Client: The target is a DUF4926 domain-containing protein from Rhodospirillales, and the binder is a nanobody.

Target sequence: MSRHELPPRDDANRRLGIAIGWDRPLNTYFVQVLDPTRDEEEPGFEILWKGTAFGEILSVDDAIALVAPWAEIPTDLRVLLILDRIRTA

Starting nanobody: QVQLVESGGGLVQPGGSLRLSCAASGFPISNYLMTWVRQAPGKGPEWIAVIYASGRTYRTDSTKGRFTISRDNAKNTLYLQMTSLKPEDTALYYCAKLDEEYADFEYRGPGTQVTVSS

Predicted structure:
Amino acid sequence: MSRHELPPRDDANRRLGIAIGWDRPLNTYFVQVLDPTRDEEEPGFEILWKGTAFGEILSVDDAIALVAPWAEIPTDLRVLLILDRIRTA
Amino acid sequence: QVQLVESGGGLVQPGGSLRLSCAASGFPISNYLMTWVRQAPGKGPEWIAVIYASGRTYRTDSTKGRFTISRDNAKNTLYLQMTSLKPEDTALYYCAKLDEEYADFEYRGPGTQVTVSS
């Protein structure tokens, strides 16, 4: 399993927790945008959370596109995400 | 007609060094991202290092800087210089080329075995 914490795209997103990675047990990329200033059970806590079902996201480019509105995308991220599928625990 | 042929493996004592080679044919390695991946018995594959078309390199933290990827474009050959070898480095080592269209690595050759044992 891998997890990359991403910097926010701009100041408006500065407080957000932004992550992307590969979930090996679920065989999916996952993307997560959370607002930690809200309680975890409030509707506004989870802004985006995809890749929670088996085989949901298999395209690295689809995963990056989902998180890109919120985060800066580091130059090496795409290749690291492709490589994350090779690595096993 | 893309081919990759790995060589340079063997039996080596702990603390030793080896240089693996990956002879490529059917494409110029200078145009592609290339990687070294290893697979130990009973384990899944683990990537080690990448070299971009630009020549910039990036490596996994798990080898703690002991392994260095490089290439010789004139010989169309990729290298992995391994130092301070440990028993846990025992594995079958492969090189691979990134296929940008499919976002996947392709044409891993037969691999070259590295065995680290006293």

Where does it sit?

Consultant: Along a helix near the target's C-terminus, which presents charged Asp76 and Arg78 beside hydrophobic Val79, Leu80, Ile82 and Leu83, with Ile86 just beyond. All structures and binding effects here are computed, not measured. Every edit is to the nanobody, numbered sequentially rather than by an antibody scheme, and each step is compared with the best so far, the working design.

Client: What does Phe105 to Tyr do in CDR3?

Consultant: Computed binding goes down. Phe105 lies against the target's Ile82, Leu83 and Ile86, whereas the tyrosine variant cannot be placed reliably. A hydroxyl may be costly to bury among those nonpolar side chains.

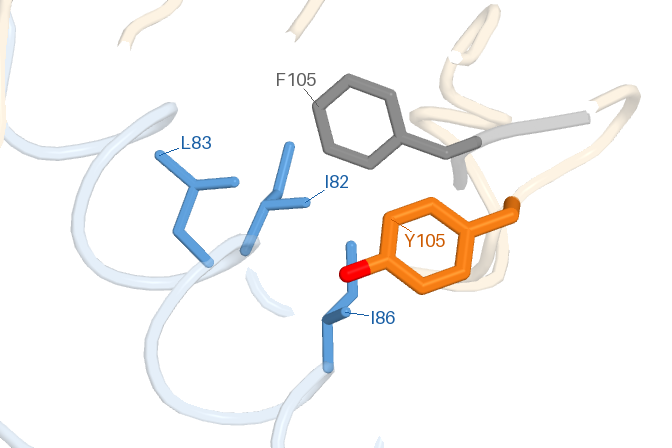
Phe105 to Tyr, with the old side chain gray, the new one orange, and target Ile82, Leu83 and Ile86 blue. Each close-up shows one of several predicted models, with close polar atoms joined by dashes; the text counts only contacts that most of the models share.

Client: And Ala103 to Pro, in the same loop?

Consultant: It ranks lower. Alanine touches the target's Ile82, and with proline the docking becomes uncertain. Proline restricts the backbone, perhaps in a way this loop cannot accommodate.

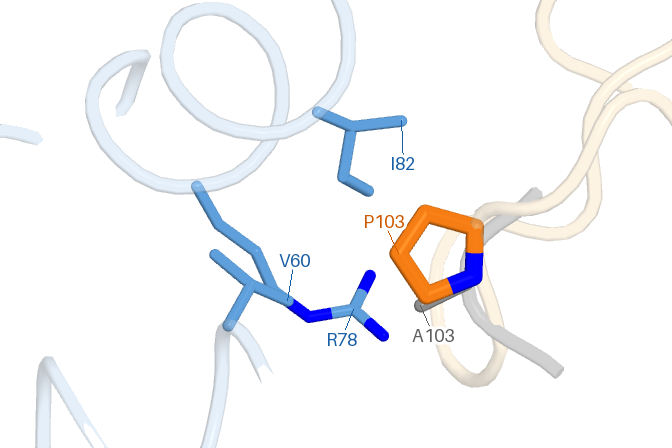
Ala103 to Pro, overlaid on the earlier pose beside target Val60, Arg78 and Ile82.

Client: What about Ala103 to Phe?

Consultant: That is predicted to weaken binding. Alanine's contact with target Ile82 gives way to an unsettled complex. The ring may fit poorly in this setting, but the contacts cannot establish why.

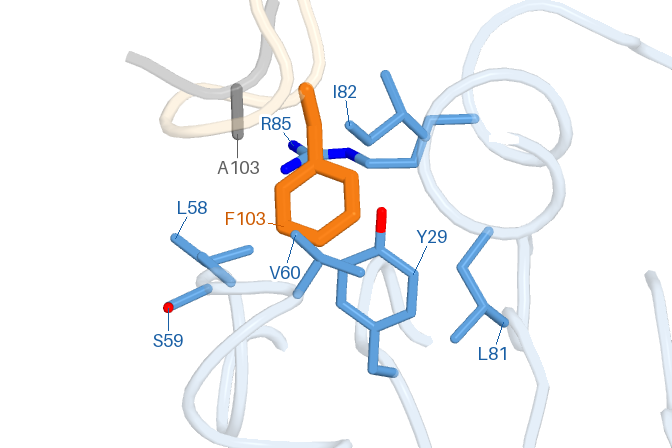
Ala103 to Phe, overlaid on the earlier pose near target Tyr29, Val60, Ile82 and Arg85.

Client: How does Tyr58 to Leu fare in CDR2?

Consultant: It ranks higher and becomes the working design. Tyrosine rests on the target's Leu80, while leucine meets both Leu80 and Asp76. A smaller hydrophobic side chain seems to fit this end of the helix better.

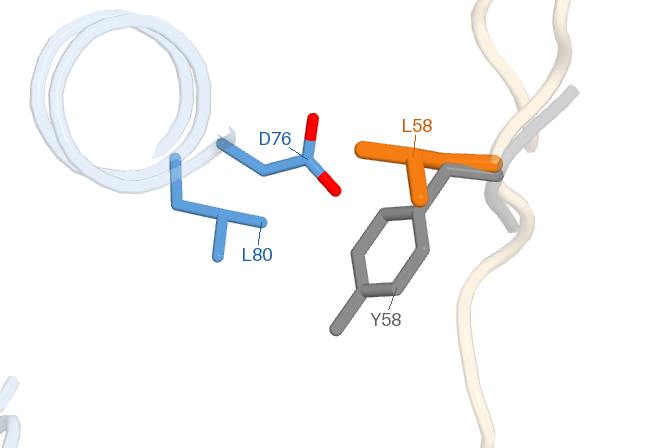
Tyr58 to Leu, with target Asp76 and Leu80.

Client: From there, Leu58 to Asn?

Consultant: Computed binding falls sharply. Leucine fits against target Asp76 and Leu80, but the asparagine variant finds no dependable arrangement. Asparagine is similar in size but polar, which suggests that hydrophobic character matters here.

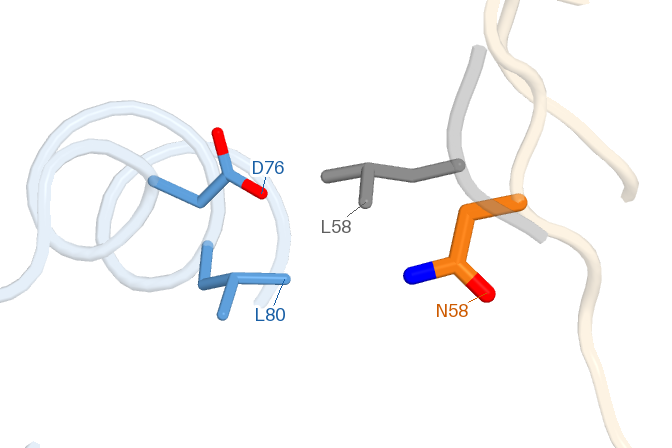
Leu58 to Asn, beside target Asp76 and Leu80.

Client: And Leu58 to Ile?

Consultant: It is predicted to be harmless, with no clear gain, so leucine stays. Isoleucine keeps the contact with target Asp76 and gives up Leu80. Apparently either aliphatic shape can serve.

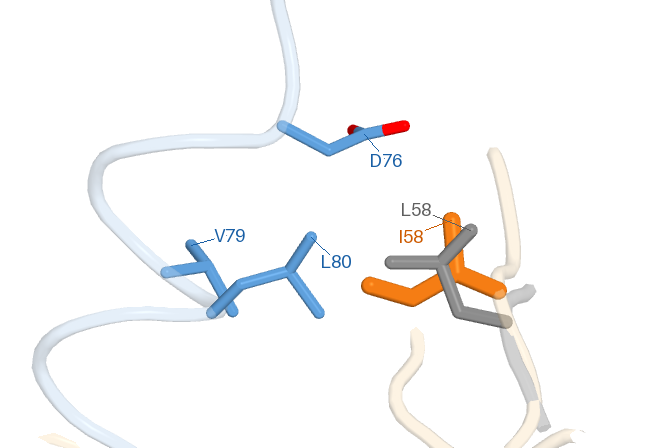
Leu58 to Ile, with target Asp76, Val79 and Leu80.

Client: What happens with Glu100 to Lys in CDR3?

Consultant: It scores below the working design. The salt bridge to target Arg78 gives way to a backbone hydrogen bond, and two positive charges are now neighbors. Elsewhere, nanobody Ala103 gains target Arg85, but nanobody Val37 loses target Ile86, and nanobody Phe105 loses target Ile82 and Leu83.

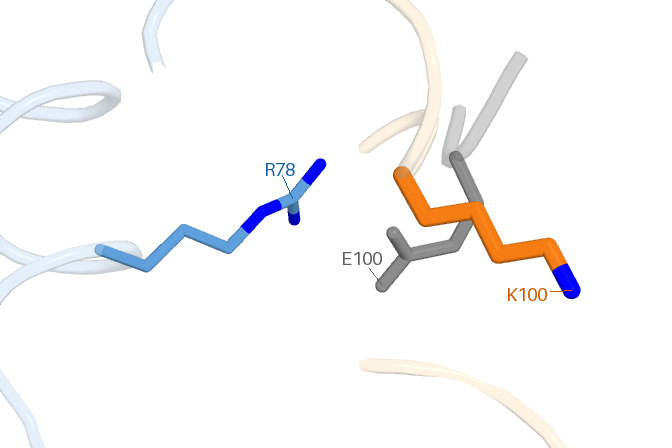
Glu100 to Lys, beside target Arg78.

Client: And Glu100 to Ala?

Consultant: Computed binding goes down. Again a backbone hydrogen bond to target Arg78 replaces the salt bridge. Since a neutral residue also does worse, the likely cost in both steps is the missing charge pair.

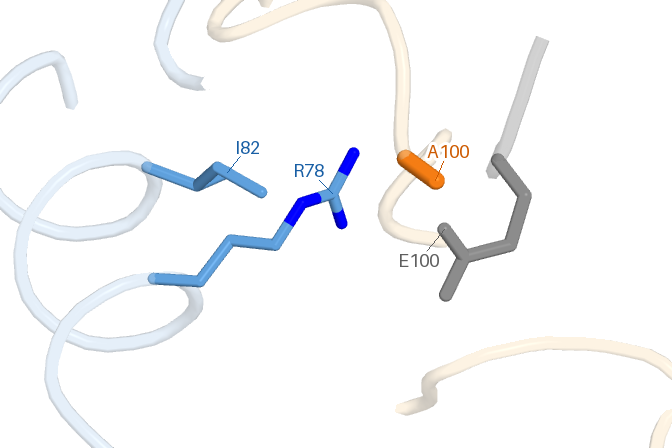
Glu100 to Ala, with target Arg78 and Ile82.

Client: What does Arg56 to Leu do in CDR2?

Consultant: It is predicted to weaken binding greatly. Arginine forms a salt bridge with target Asp76, which leucine cannot supply, and the variant has no well-defined placement. That pair may help anchor CDR2.

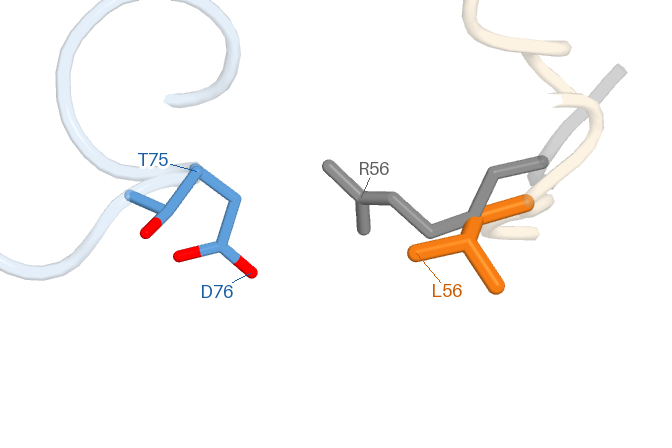
Arg56 to Leu, with target Thr75 and Asp76.

Client: How about Asp104 to Arg in CDR3?

Consultant: Computed binding goes up, and the edit is carried forward. Aspartate only grazes target Ile82, and arginine only grazes Ile86, but the nanobody shifts. Its Arg56, Leu58 and Leu98 gain contacts with target Thr75, Val79 and Leu83, respectively, while its Val37, Val50 and Ala103 lose target Ile86, Leu83 and Ile82. The benefit may come from this reseating, since arginine's own contact explains little.

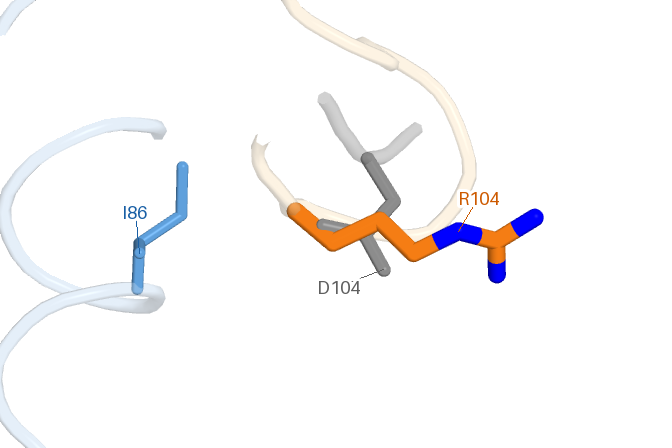
Asp104 to Arg near target Ile86, with the old nanobody overlaid on the new pose.

Client: In that setting, what about Leu58 to Tyr?

Consultant: It ranks far lower. Leucine now nestles against target Asp76, Val79 and Leu80, and restoring tyrosine leaves the binding mode uncertain. The shifted interface may have even less room for the ring.

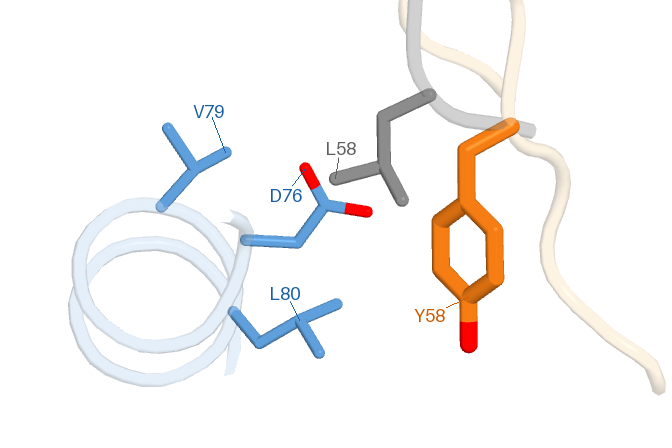
Leu58 to Tyr, with target Asp76, Val79 and Leu80.

Client: And Leu98 to Ile in CDR3?

Consultant: It is predicted to strengthen binding and joins the working design. Leucine presses against target Ile82 and Leu83, while isoleucine merely brushes them. The contacts do not explain this gain.

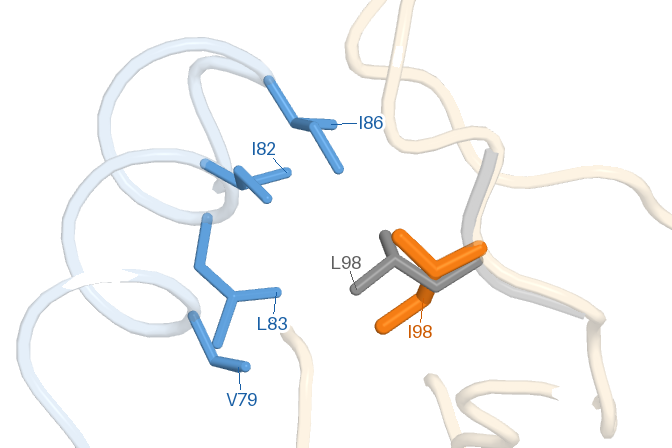
Leu98 to Ile, with target Val79, Ile82, Leu83 and Ile86.

Client: What does Leu33 to Val do in CDR1?

Consultant: Computed binding drops steeply. Leucine reaches target Val79, whereas valine makes no lasting contact, probably because it is too short. Nanobody Leu58 also loses target Val79, and nanobody Phe105 loses target Leu83.

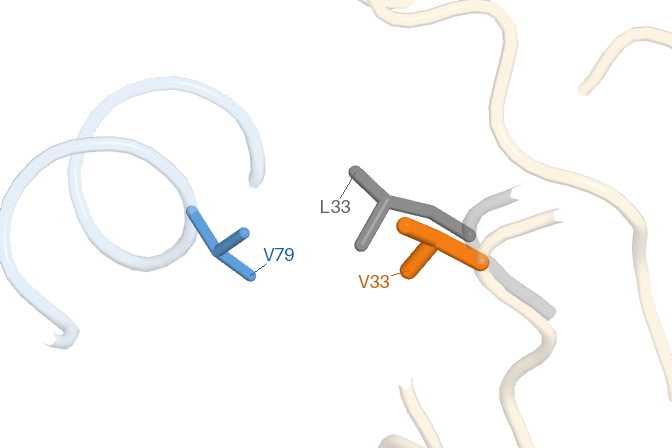
Leu33 to Val, beside target Val79.

Client: And Tyr52 to Leu in CDR2?

Consultant: It scores far below the working design. Tyrosine hydrogen-bonds to target Asp76 and leans on Val79; leucine keeps only the latter contact. Nanobody Trp47 and Val50 also lose target Leu80 and Val79, respectively. Both the hydrogen bond and the surrounding fit may contribute.

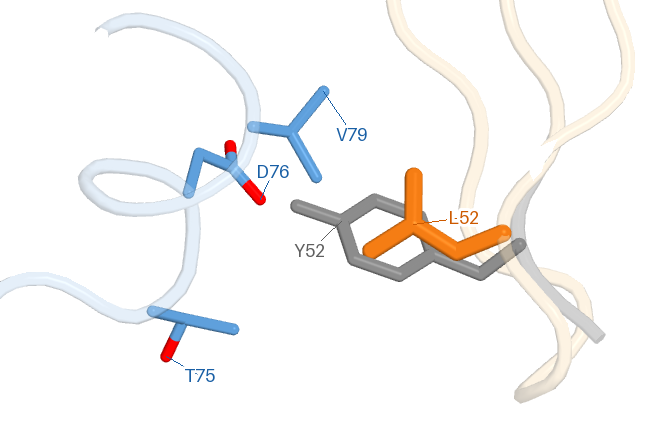
Tyr52 to Leu, with target Thr75, Asp76 and Val79.

Client: How does Arg56 to Ile fare?

Consultant: It is predicted to be very harmful. Arginine touches target Thr75 and pairs with Asp76, while isoleucine holds neither. With leucine also faring badly here, a long, positive side chain looks important.

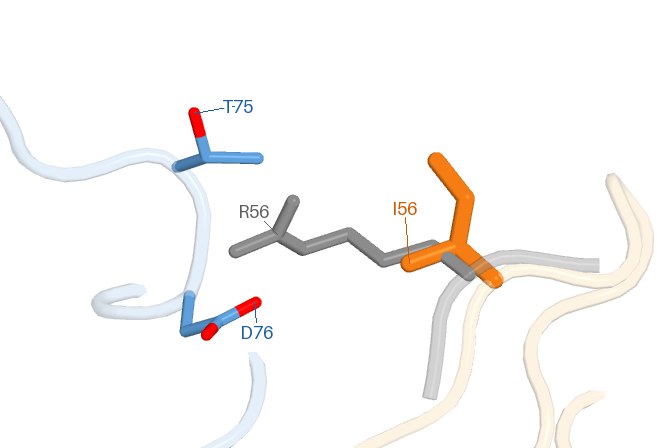
Arg56 to Ile, beside target Thr75 and Asp76.

Client: What about Tyr102 to Arg in CDR3?

Consultant: Computed binding is essentially unchanged, and tyrosine stays. It has no consistent target contact, and arginine only skims target Arg85, so this position appears peripheral.

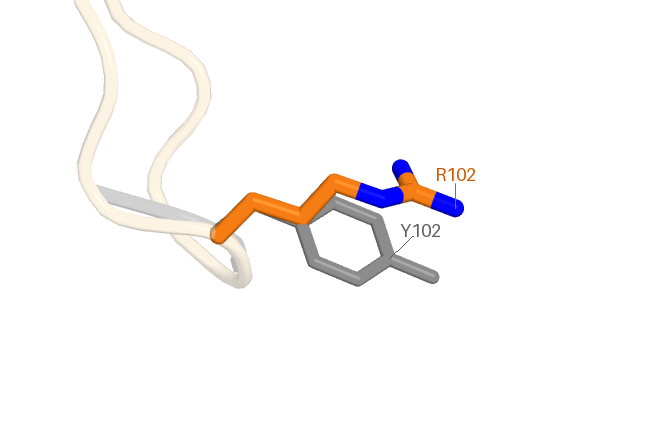
Tyr102 to Arg, with no target residue close enough to be drawn.

Client: What does Tyr52 to Gly do in CDR2?

Consultant: It ranks lower. Glycine keeps neither tyrosine's hydrogen bond to target Asp76 nor its contact with Val79, and nanobody Trp47 again loses target Leu80. The missing hydrogen bond is a plausible cost for both replacements, though the contacts do not settle why glycine suffers less than leucine.

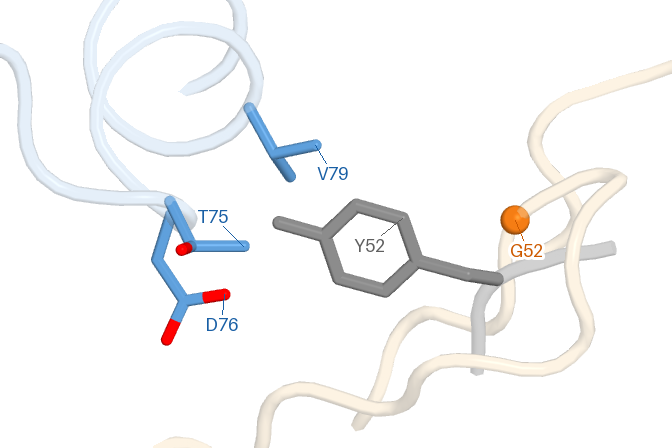
Tyr52 to Gly, with target Thr75, Asp76 and Val79.

Client: And Ala103 to Tyr in CDR3?

Consultant: It scores above the working design and is kept. Alanine at this stage touches target Arg85. Tyrosine lies against the target's Tyr29, Val60, Ile82 and Arg85, and hydrogen-bonds to the backbone of target Leu58 and Val60. A ring with a polar tip seems suited to that mixed surface. The phenylalanine variant has different residues elsewhere, however, so the comparison does not isolate the hydroxyl.

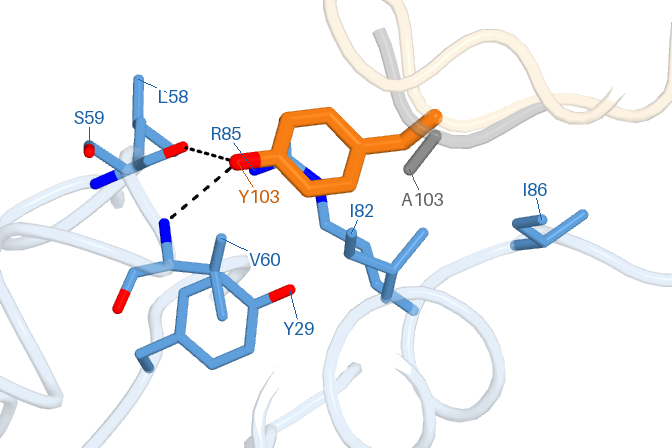
Ala103 to Tyr, with target Tyr29, Leu58, Val60, Ile82 and Arg85.

Client: From there, Tyr103 to Leu?

Consultant: That is predicted to weaken binding, so tyrosine stays. Of tyrosine's partners, leucine keeps only target Arg85, and the backbone hydrogen bonds disappear. Nanobody Phe105 gains target Thr88, while nanobody Val50 and Glu100 lose target Val79 and Ile82, respectively. Hydrophobic bulk alone does not seem to replace tyrosine's reach and polar tip.

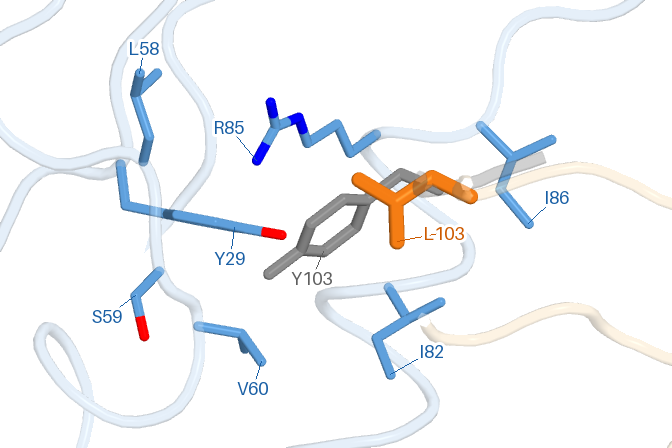
Tyr103 to Leu, with target Tyr29, Leu58, Val60, Ile82 and Arg85.

Client: Which design ranks highest overall?

Consultant: The one combining Tyr58 to Leu, Leu98 to Ile, Ala103 to Tyr and Asp104 to Arg. It ranks far above the start, and its interface is predicted with confidence.

Final nanobody: QVQLVESGGGLVQPGGSLRLSCAASGFPISNYLMTWVRQAPGKGPEWIAVIYASGRTLRTDSTKGRFTISRDNAKNTLYLQMTSLKPEDTALYYCAKIDEEYYRFEYRGPGTQVTVSS

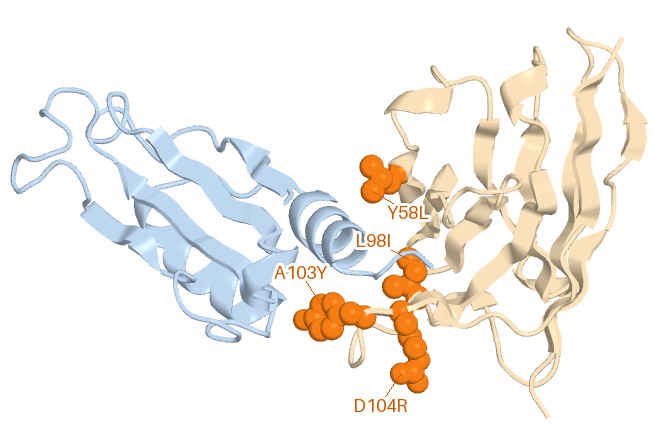
The whole final complex, with the target pale blue, the nanobody pale orange, and the side chains that differ from the start as orange spheres.

Client: So what does this target want from a binder?

Consultant: The predictions favor a hydrophobic cover over the helix, with matching charges at its edge. Nanobody Leu33, Val50, Tyr52 and Leu58 gather around target Val79, nanobody Trp47 covers target Leu80 and Leu83, and nanobody Phe105 meets target Leu83 and Ile86. Target Asp76 is best served by a positive side chain at nanobody position 56 and a hydrogen-bonding tyrosine at 52, and target Arg78 by a negative side chain at nanobody position 100.

Elsewhere on the nanobody, they favor a medium-sized aliphatic residue at 58 and a tyrosine at 103 that reaches the backbone of the neighboring target loop. Ile98 and Arg104 are preferred too, for reasons their light contacts leave unclear, while position 102 accepts either tyrosine or arginine.

They argue against breaking either salt bridge, shortening the nanobody's Leu33, replacing its Tyr52 with leucine or glycine, and putting asparagine or tyrosine at its position 58. Leucine falls short of tyrosine at 103, and in the starting design, proline or phenylalanine at 103 and a hydroxyl on Phe105 are also predicted to be harmful.